Scientist: The target is PilP, a type IV pilus biogenesis protein from Eubacteriales, or possibly one domain of it: MTKRMKLLMLTLGVLAVGTSAYAAKGDAGSSNDPLVTKSYVDSQIASVSGGGSTAKLESKLAAQEEMISVLTQEINALKQQSSSSYTVVTVPQGSSIVGAQGTEIIVRSGNGLVLASQGGGLQDMTEGTDLLAGSEVPKYHLVIVPREDGRGILATKDLIVMVRGGYNIQ

The starting binder is an antibody Fv, numbered sequentially along each chain: VH: EVQLQQSGTVLARPGASVKMSCEASGYTFKYGSMHWVKQRPGQGLEWIGAIYLSNGDTSYIQKFKGKAKLTAVTSTTSVYMELSSLTNEDSAVYYCTLDDNNLGKTYWGQGTLVTVSA VL: EIVLTQSPVTLSVTPGDSVSLSCRASRDVSAALHWFQQTSHESPRLLIKYASVPESGIPSRFSGSGSGTDFTLSINSVETEDFGMYFCQQSYDRVRTFGGGTKLEIK

The predicted pose of the binder on its target:
Amino acid sequence: MTKRMKLLMLTLGVLAVGTSAYAAKGDAGSSNDPLVTKSYVDSQIASVSGGGSTAKLESKLAAQEEMISVLTQEINALKQQSSSSYTVVTVPQGSSIVGAQGTEIIVRSGNGLVLASQGGGLQDMTEGTDLLAGSEVPKYHLVIVPREDGRGILATKDLIVMVRGGYNIQ
Amino acid sequence: EVQLQQSGTVLARPGASVKMSCEASGYTFKYGSMHWVKQRPGQGLEWIGAIYLSNGDTSYIQKFKGKAKLTAVTSTTSVYMELSSLTNEDSAVYYCTLDDNNLGKTYWGQGTLVTVSA
Amino acid sequence: EIVLTQSPVTLSVTPGDSVSLSCRASRDVSAALHWFQQTSHESPRLLIKYASVPESGIPSRFSGSGSGTDFTLSINSVETEDFGMYFCQQSYDRVRTFGGGTKLEIK
Repeated sequence: MTKRMKLLMLTLGVLAVGTSAYAAKGDAGSSNDPLVTKSYVDSQIASVSGGGSTAKLESKLAAQEEMISVLTQEINALKQQSSSSYTVVTVPQGSSIVGAQGTEIIVRSGNGLVLASQGGGLQDMTEGTDLLAGSEVPKYHLVIVPREDGRGILATKDLIVMVRGGYNIQ
Repeated sequence: EVQLQQSGTVLARPGASVKMSCEASGYTFKYGSMHWVKQRPGQGLEWIGAIYLSNGDTSYIQKFKGKAKLTAVTSTTSVYMELSSLTNEDSAVYYCTLDDNNLGKTYWGQGTLVTVSA
Repeated sequence: EIVLTQSPVTLSVTPGDSVSLSCRASRDVSAALHWFQQTSHESPRLLIKYASVPESGIPSRFSGSGSGTDFTLSINSVETEDFGMYFCQQSYDRVRTFGGGTKLEIK
């Protein structure tokens, strides 16, 4: 359950609490708590909890459930986009692909050079080495962007890559 | 669309300090670095140092350590260079350049002329 | 610090000539070597990045080659606007350096 769903449920709960009846008090029959009929108590409960108030709460609940559904759908789409599969991306000659932290890139065709940052280059997990500024990125190697600080691959020939994780083409 | 505007000409005396500015407009790049380059009249280009806009990290060539100081305002499009203990050798045009993704794209300011004379 | 040595210091040519400018690095810089042009009193501009990749808008007569320590900028059929200074720069190290420049002048 996401924090947003918990927050929405908490909001609904607060609204429901605000309609609590004040009908039941202790000292029945005294001058400070006069005897009341069942019909009076039922009427006071109905006016506080009445159909209009209940209908408004049900309408707000339905609206919040719809919002929760939309947000859940967006969260699931984001999760699937970022974590579940590689996307095939074309990087035109002269353009660059810049990755988010942890983005995985596999060069399928073309040629690319490492765009390093002040923090270093890319990680070649297939060979177990670092790829430094201006180095050619080997084809079919799993390369990881270790930090989101402008690192990526500059296409020297039209580059076709498989990417898992966030990226920008520049 | 990115433009770098540098501060105006400076006339200074030996021993003084000067602080010059470089302001980028139209800049949407998140991971830029601002570099400073010196050019004396009739001479080549001399790299001074850089400041990384995301975190304020700096690097300097040895000749300018303690001589130049680069600062930026909070992940901003404005960068400053201060030169201290000026001598005649500091008379030059000073360029700022903005690198997008380590020379993915580059932009150059118009230069700031500094003249140091008694 | 990585030293870049450019040759020749001056190159005198007639428009239409083809020329090559050399930049030699004091140690391996991979392909992290870039070429800048400065004409007249204007700010320098990037011509070729990462040894061989032209910057956007650069005429096709400019090309670059090399890797490691030896790099070449080639200009096919020099035009009158090409006269000026040419500088190489390395970005292999966090401390960048420029070469001393080559002046391309009209014969």

Where do they meet?

Colleague: On target strands that include V98, L113, L115, L154 and Q170, and on loops around Q118, L132 to S135, and E148 to G150. The light chain covers the leucines and the G134 loop, while the heavy chain reaches Q118, E148 and Q170. Every structure and outcome here is computed, with no laboratory measurement behind it.

Scientist: The first variant combines heavy N55Y and light Y50F. Heavy N55 grazes target Q118, and light Y50 rests on target L113, L115, G134 and L154. Does the pair improve binding?

Colleague: No, predicted binding stays roughly where it was, so the starting design remains the incumbent, our best so far. Light F50 keeps the same neighbours and heavy Y55 meets target D149, while the pose shifts and light V53 leaves target T156. The tyrosine hydroxyl seems dispensable on this hydrophobic patch.

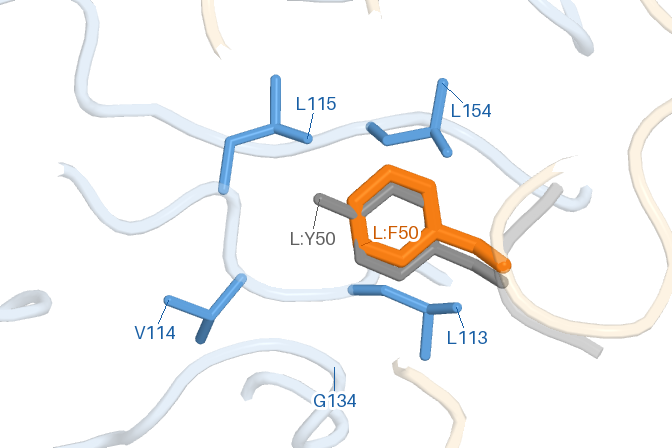
Light Y50F beside target L113, V114, L115, G134 and L154, with the old side chain gray, the new one orange and target residues blue. These views use one predicted model apiece and draw its polar contacts as dashes; only those that persist from model to model count as bonds in the text.

Scientist: Heavy D57 hydrogen-bonds to target Q118. Light A31 sits against target L113 and forms a backbone hydrogen bond with G134. Do heavy D57N and light A31N hurt?

Colleague: Yes, predicted binding falls sharply, and the model cannot place the antibody reliably. Asparagine may crowd the close backbone pairing that alanine allows, though the lost heavy-chain charge could also matter.

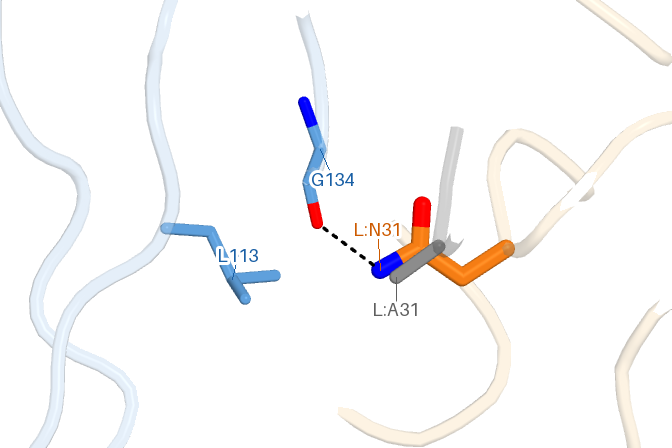
Light A31N with target L113 and G134.

Scientist: Choose a label for heavy D100E with light Y50R: beneficial, detrimental or neutral. Heavy D100 brushes target Q170, and light Y50 covers the leucine patch.

Colleague: Strongly detrimental, by prediction. No dependable pose emerges. Burying a charged arginine among leucines is probably costly, but its effect cannot be separated from the glutamate's.

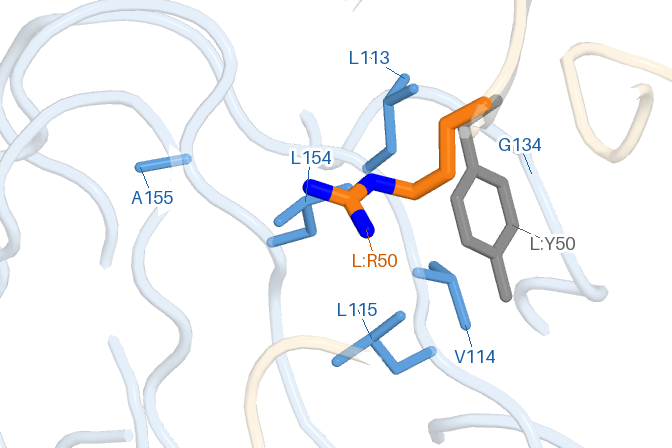
Light Y50R, laid onto the earlier design's pose, with target L113, L115, G134 and L154.

Scientist: Heavy Y52 leans on target Q118, and light S91 just reaches target A133. Do heavy Y52F and light S91K make the antibody stick better?

Colleague: No, binding is predicted to worsen, and the docking becomes uncertain. A long, charged lysine may fit poorly where a small serine sat, although the missing heavy-chain hydroxyl could contribute.

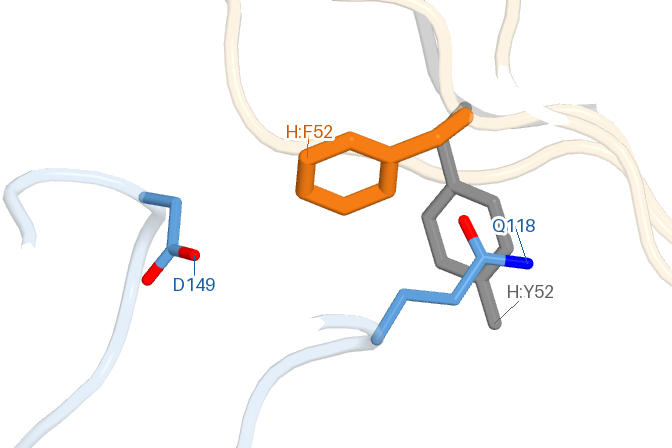
Heavy Y52F with target Q118 and D149.

Scientist: Neither heavy F29 nor light R96 touches the target consistently. Do heavy F29W and light R96Y hurt?

Colleague: No, they are predicted to help, and this variant becomes the incumbent. Heavy W29 reaches target Q170, and heavy S59 gains a hydrogen bond to target Q118. Light Y96 still has no lasting contact. The larger indole may add useful surface, or either substitution may reshape the binding loops indirectly.

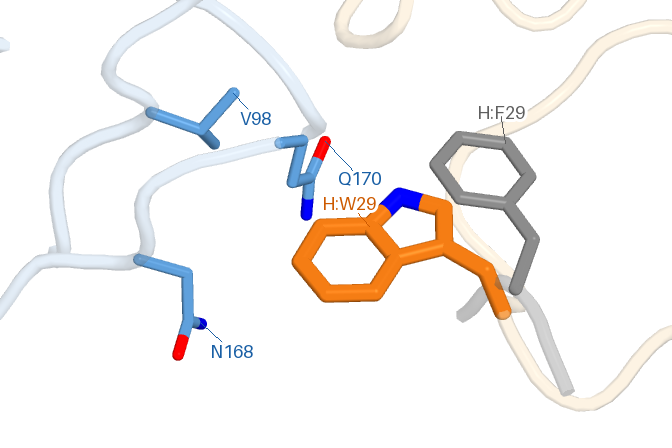
Heavy F29W with target V98, N168 and Q170.

Scientist: Heavy L103 now rests on target Q170, while light V53 skims target L154 and T156. How would you label heavy L103I with light V53N?

Colleague: Detrimental in the prediction. Heavy I103 lets go of Q170, and light N53 settles on T156. Heavy K30 gains a salt bridge to target E148, but light S30 loses its contact with target G134 and light A31 its backbone bond there. Loosening that loop may outweigh the salt bridge.

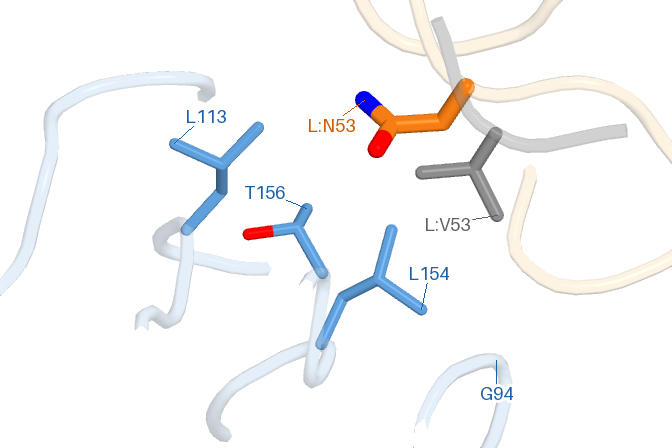
Light V53N with target G94, L113, L154 and T156.

Scientist: Heavy Y31 hydrogen-bonds to target E148 and lies along E148 to G150. Light Y50 still covers the leucines. Do heavy Y31F and light Y50I improve binding?

Colleague: No, predicted binding is far worse, with no trustworthy pose. Phenylalanine cannot supply the hydroxyl bond, and isoleucine lacks a broad, flat face. Hydrophobicity alone may be insufficient at light position 50, though either change could be responsible.

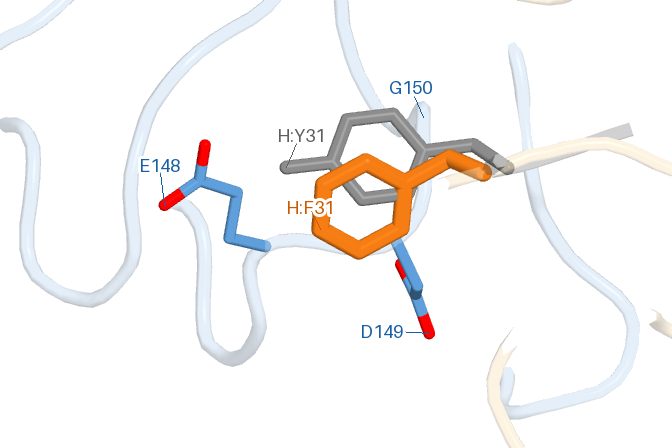
Heavy Y31F, laid onto the earlier design's pose, with target E148, D149 and G150.

Scientist: Light S30 touches target G134, and light Y92 touches target L132. Do light S30F and Y92H hurt?

Colleague: No, predicted binding improves, making this the new incumbent. Light F30 spans target G134 and S135, while light H92 keeps L132 and hydrogen-bonds to the backbone of A133. Heavy N101 gains contact with target L115 and a bond to the G150 backbone. Light A31 shifts its packing from G134 to L113, and heavy S59 loses its Q118 bond. Glycine leaves a loop's backbone exposed, so a covering ring and a nearby polar partner plausibly both suit it.

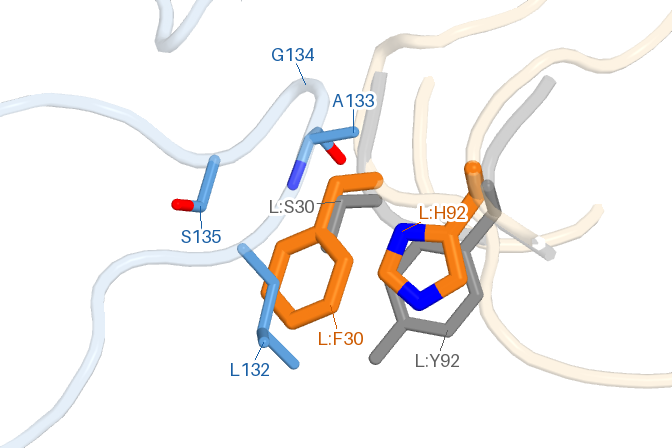
Light S30F and Y92H with target L132, A133, G134 and S135.

Scientist: Light F30 lies over that loop, and light Y50 over the adjoining leucines. Which label fits light F30G with Y50G?

Colleague: Heavily detrimental, as modelled, and no convincing complex forms. Removing both rings probably strips away much of the packing, and glycines can also make the antibody's loops floppier.

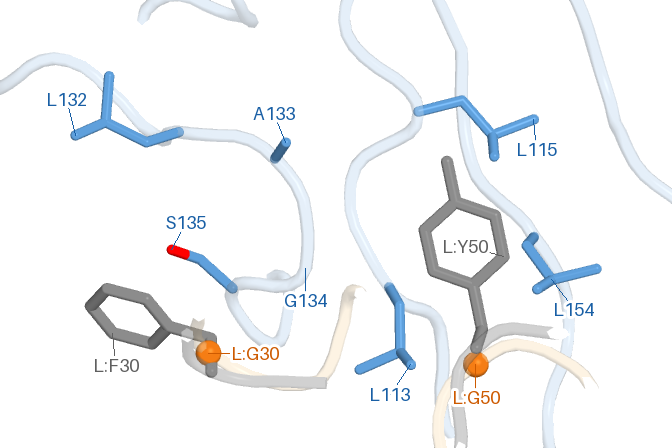
Light Y50G and F30G with target L113, L115, L132 to S135, and L154.

Scientist: Heavy Y52 contacts target Q118, and light K49, in the framework, grazes target G94. Do heavy Y52I and light K49E strengthen binding?

Colleague: No, the prediction is much worse. Heavy I52 still touches Q118, but light E49 has no stable contact and the pose moves. Heavy N101 loses target L115 and G150, and light R94 loses Q118. Reversing a charge right beside light Y50 may be what displaces the antibody.

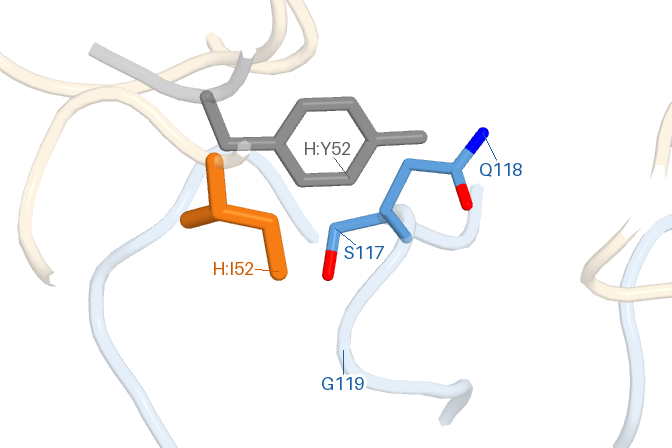
Heavy Y52I with target S117, Q118 and G119.

Scientist: Heavy Y31 bonds to target E148 and packs against it and D149, while heavy L103 now only brushes target Q170. Do heavy Y31K and L103T hurt?

Colleague: Yes, predicted binding drops steeply. Yet heavy K31 forms a salt bridge with E148, heavy T103 still brushes Q170, heavy W29 reaches E148, and heavy H35 and A50 meet target Q118. These contacts do not explain the loss well. Perhaps an exposed salt bridge cannot replace a ring lying across the loop.

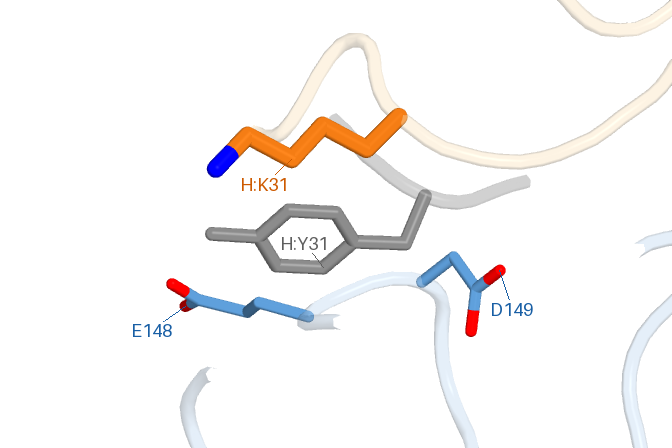
Heavy Y31K with target E148 and D149, the old binder laid onto the new pose.

Scientist: Heavy N101 touches target L115 and bonds to the G150 backbone. Light V53 skims target G94, L154 and T156. What label do heavy N101D and light V53M get?

Colleague: Detrimental by a wide predicted margin, with the pose unresolved. Aspartate lacks the amide's hydrogen-bond donor and brings negative charge near target E148 and D149. That is a plausible cause, though methionine's extra length may matter too.

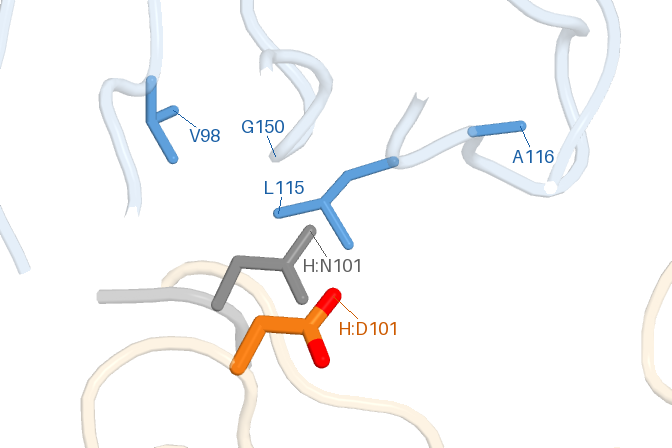
Heavy N101D with target V98, L115, A116 and G150.

Scientist: Take heavy N101D with light F30W, replacing that same asparagine and the ring over target G134 and S135. Is binding better?

Colleague: No, it is predicted to be far weaker, again without a reliable pose. The same result with different partners casts suspicion on the aspartate, and leaves the tryptophan's own effect unknown.

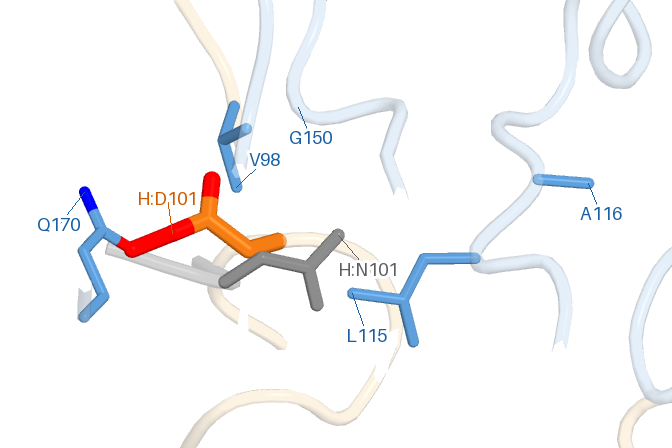
Heavy N101D with target V98, L115, A116, G150 and Q170.

Scientist: Back to heavy Y31, on target E148 and D149, and heavy L103, at the edge of target Q170. Do heavy Y31H and L103Q hurt?

Colleague: Yes, predicted binding declines. Heavy H31 touches target D149 and G150 but loses E148. Heavy Q103 packs against Q170 and bonds to its backbone, while heavy N101 gives up both L115 and its G150 bond. The new bond apparently fails to repay those losses.

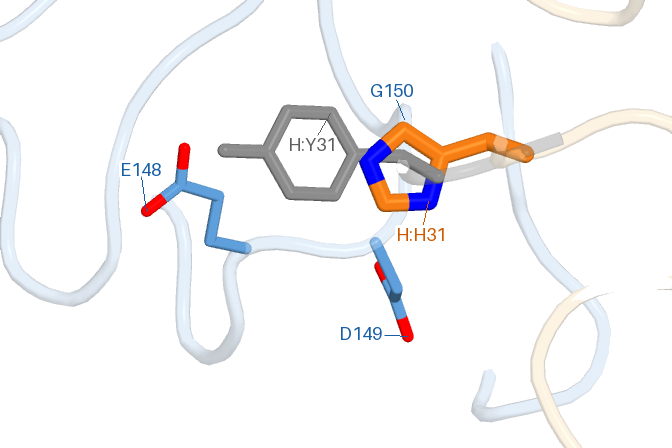
Heavy Y31H with target E148, D149 and G150.

Scientist: Label heavy N101L with light V29S. Heavy N101 bridges target L115 and G150, and light V29 barely reaches target A133.

Colleague: Severely detrimental in the model, which finds no settled pose. Leucine is near asparagine's size but its side chain cannot hydrogen-bond, so, as with aspartate, the missing amide may be the problem. Serine could also weaken the support beneath light F30 and A31.

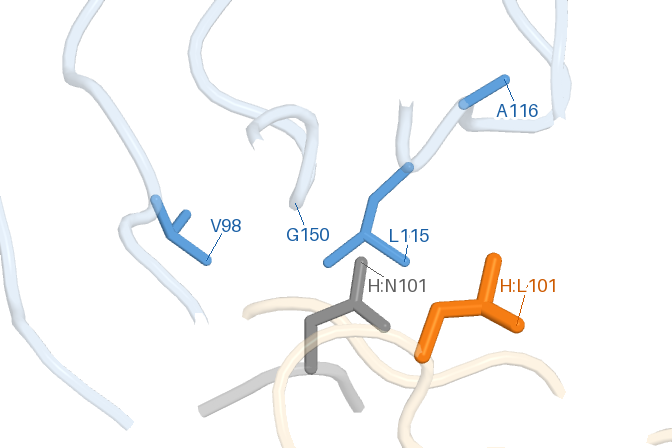
Heavy N101L with target V98, L115, A116 and G150.

Scientist: Heavy Y52 presses on target Q118, and light V29 grazes target A133. Do heavy Y52S and light V29I improve binding?

Colleague: Yes, predicted binding improves, and this variant becomes the incumbent. Heavy S52 makes no persistent contact, and light I29 still only grazes A133. But Q118 gains packing from heavy A50 and hydrogen bonds from heavy S59 and the backbone of light R94. Serine may leave room for Q118 to settle between the chains, as phenylalanine and isoleucine would not, although the light-chain substitution may share the credit.

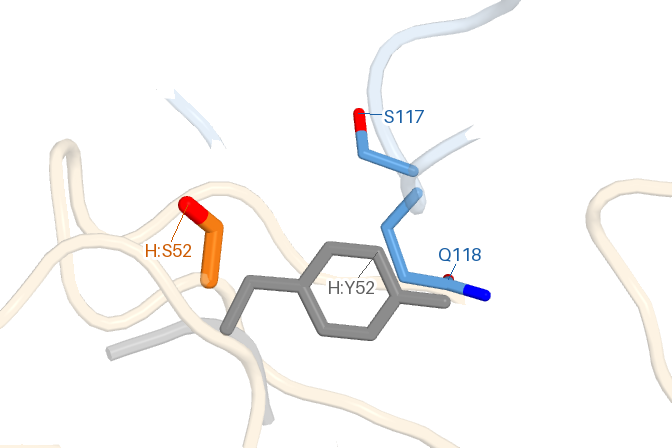
Heavy Y52S with target S117 and Q118.

Scientist: Which design comes out best overall?

Colleague: That one, carrying heavy F29W and Y52S with light V29I, S30F, Y92H and R96Y. Its modelled interface is confident, and its predicted binding is far better than at the start. Its sequence is: VH: EVQLQQSGTVLARPGASVKMSCEASGYTWKYGSMHWVKQRPGQGLEWIGAISLSNGDTSYIQKFKGKAKLTAVTSTTSVYMELSSLTNEDSAVYYCTLDDNNLGKTYWGQGTLVTVSA VL: EIVLTQSPVTLSVTPGDSVSLSCRASRDIFAALHWFQQTSHESPRLLIKYASVPESGIPSRFSGSGSGTDFTLSINSVETEDFGMYFCQQSHDRVYTFGGGTKLEIK

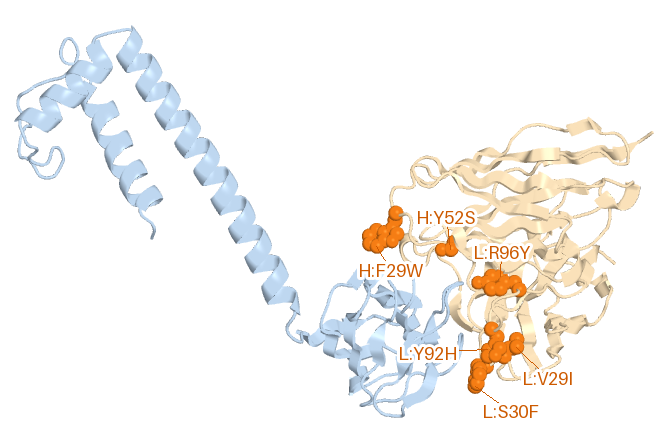
The whole final complex, with the target pale blue, the binder pale orange and side chains that differ from the start as orange spheres.

Scientist: So what does this target want from a binder?

Colleague: The predictions favor an aromatic ring at light position 50, over target L115, G134 and L154. Along target L132 to S135, they favor light F30 for cover, a small light A31 for backbone pairing, and light H92 for a hydrogen bond.

On the heavy chain, they favor Y31 against target E148 and D149, and the neutral amide of N101 between L115 and G150, with N102 beside it bonding to target N168. Target Q118 seems best served by a small residue at heavy position 52, packing from heavy H35 and A50, and hydrogen bonds from heavy S59 and light R94.

They disfavor charge or loss of the ring at light position 50, an acid at light 49, and replacing heavy Y31 or N101, even when a new salt bridge or hydrogen bond appears. Because the substitutions all come in pairs, each single-position preference remains an inference.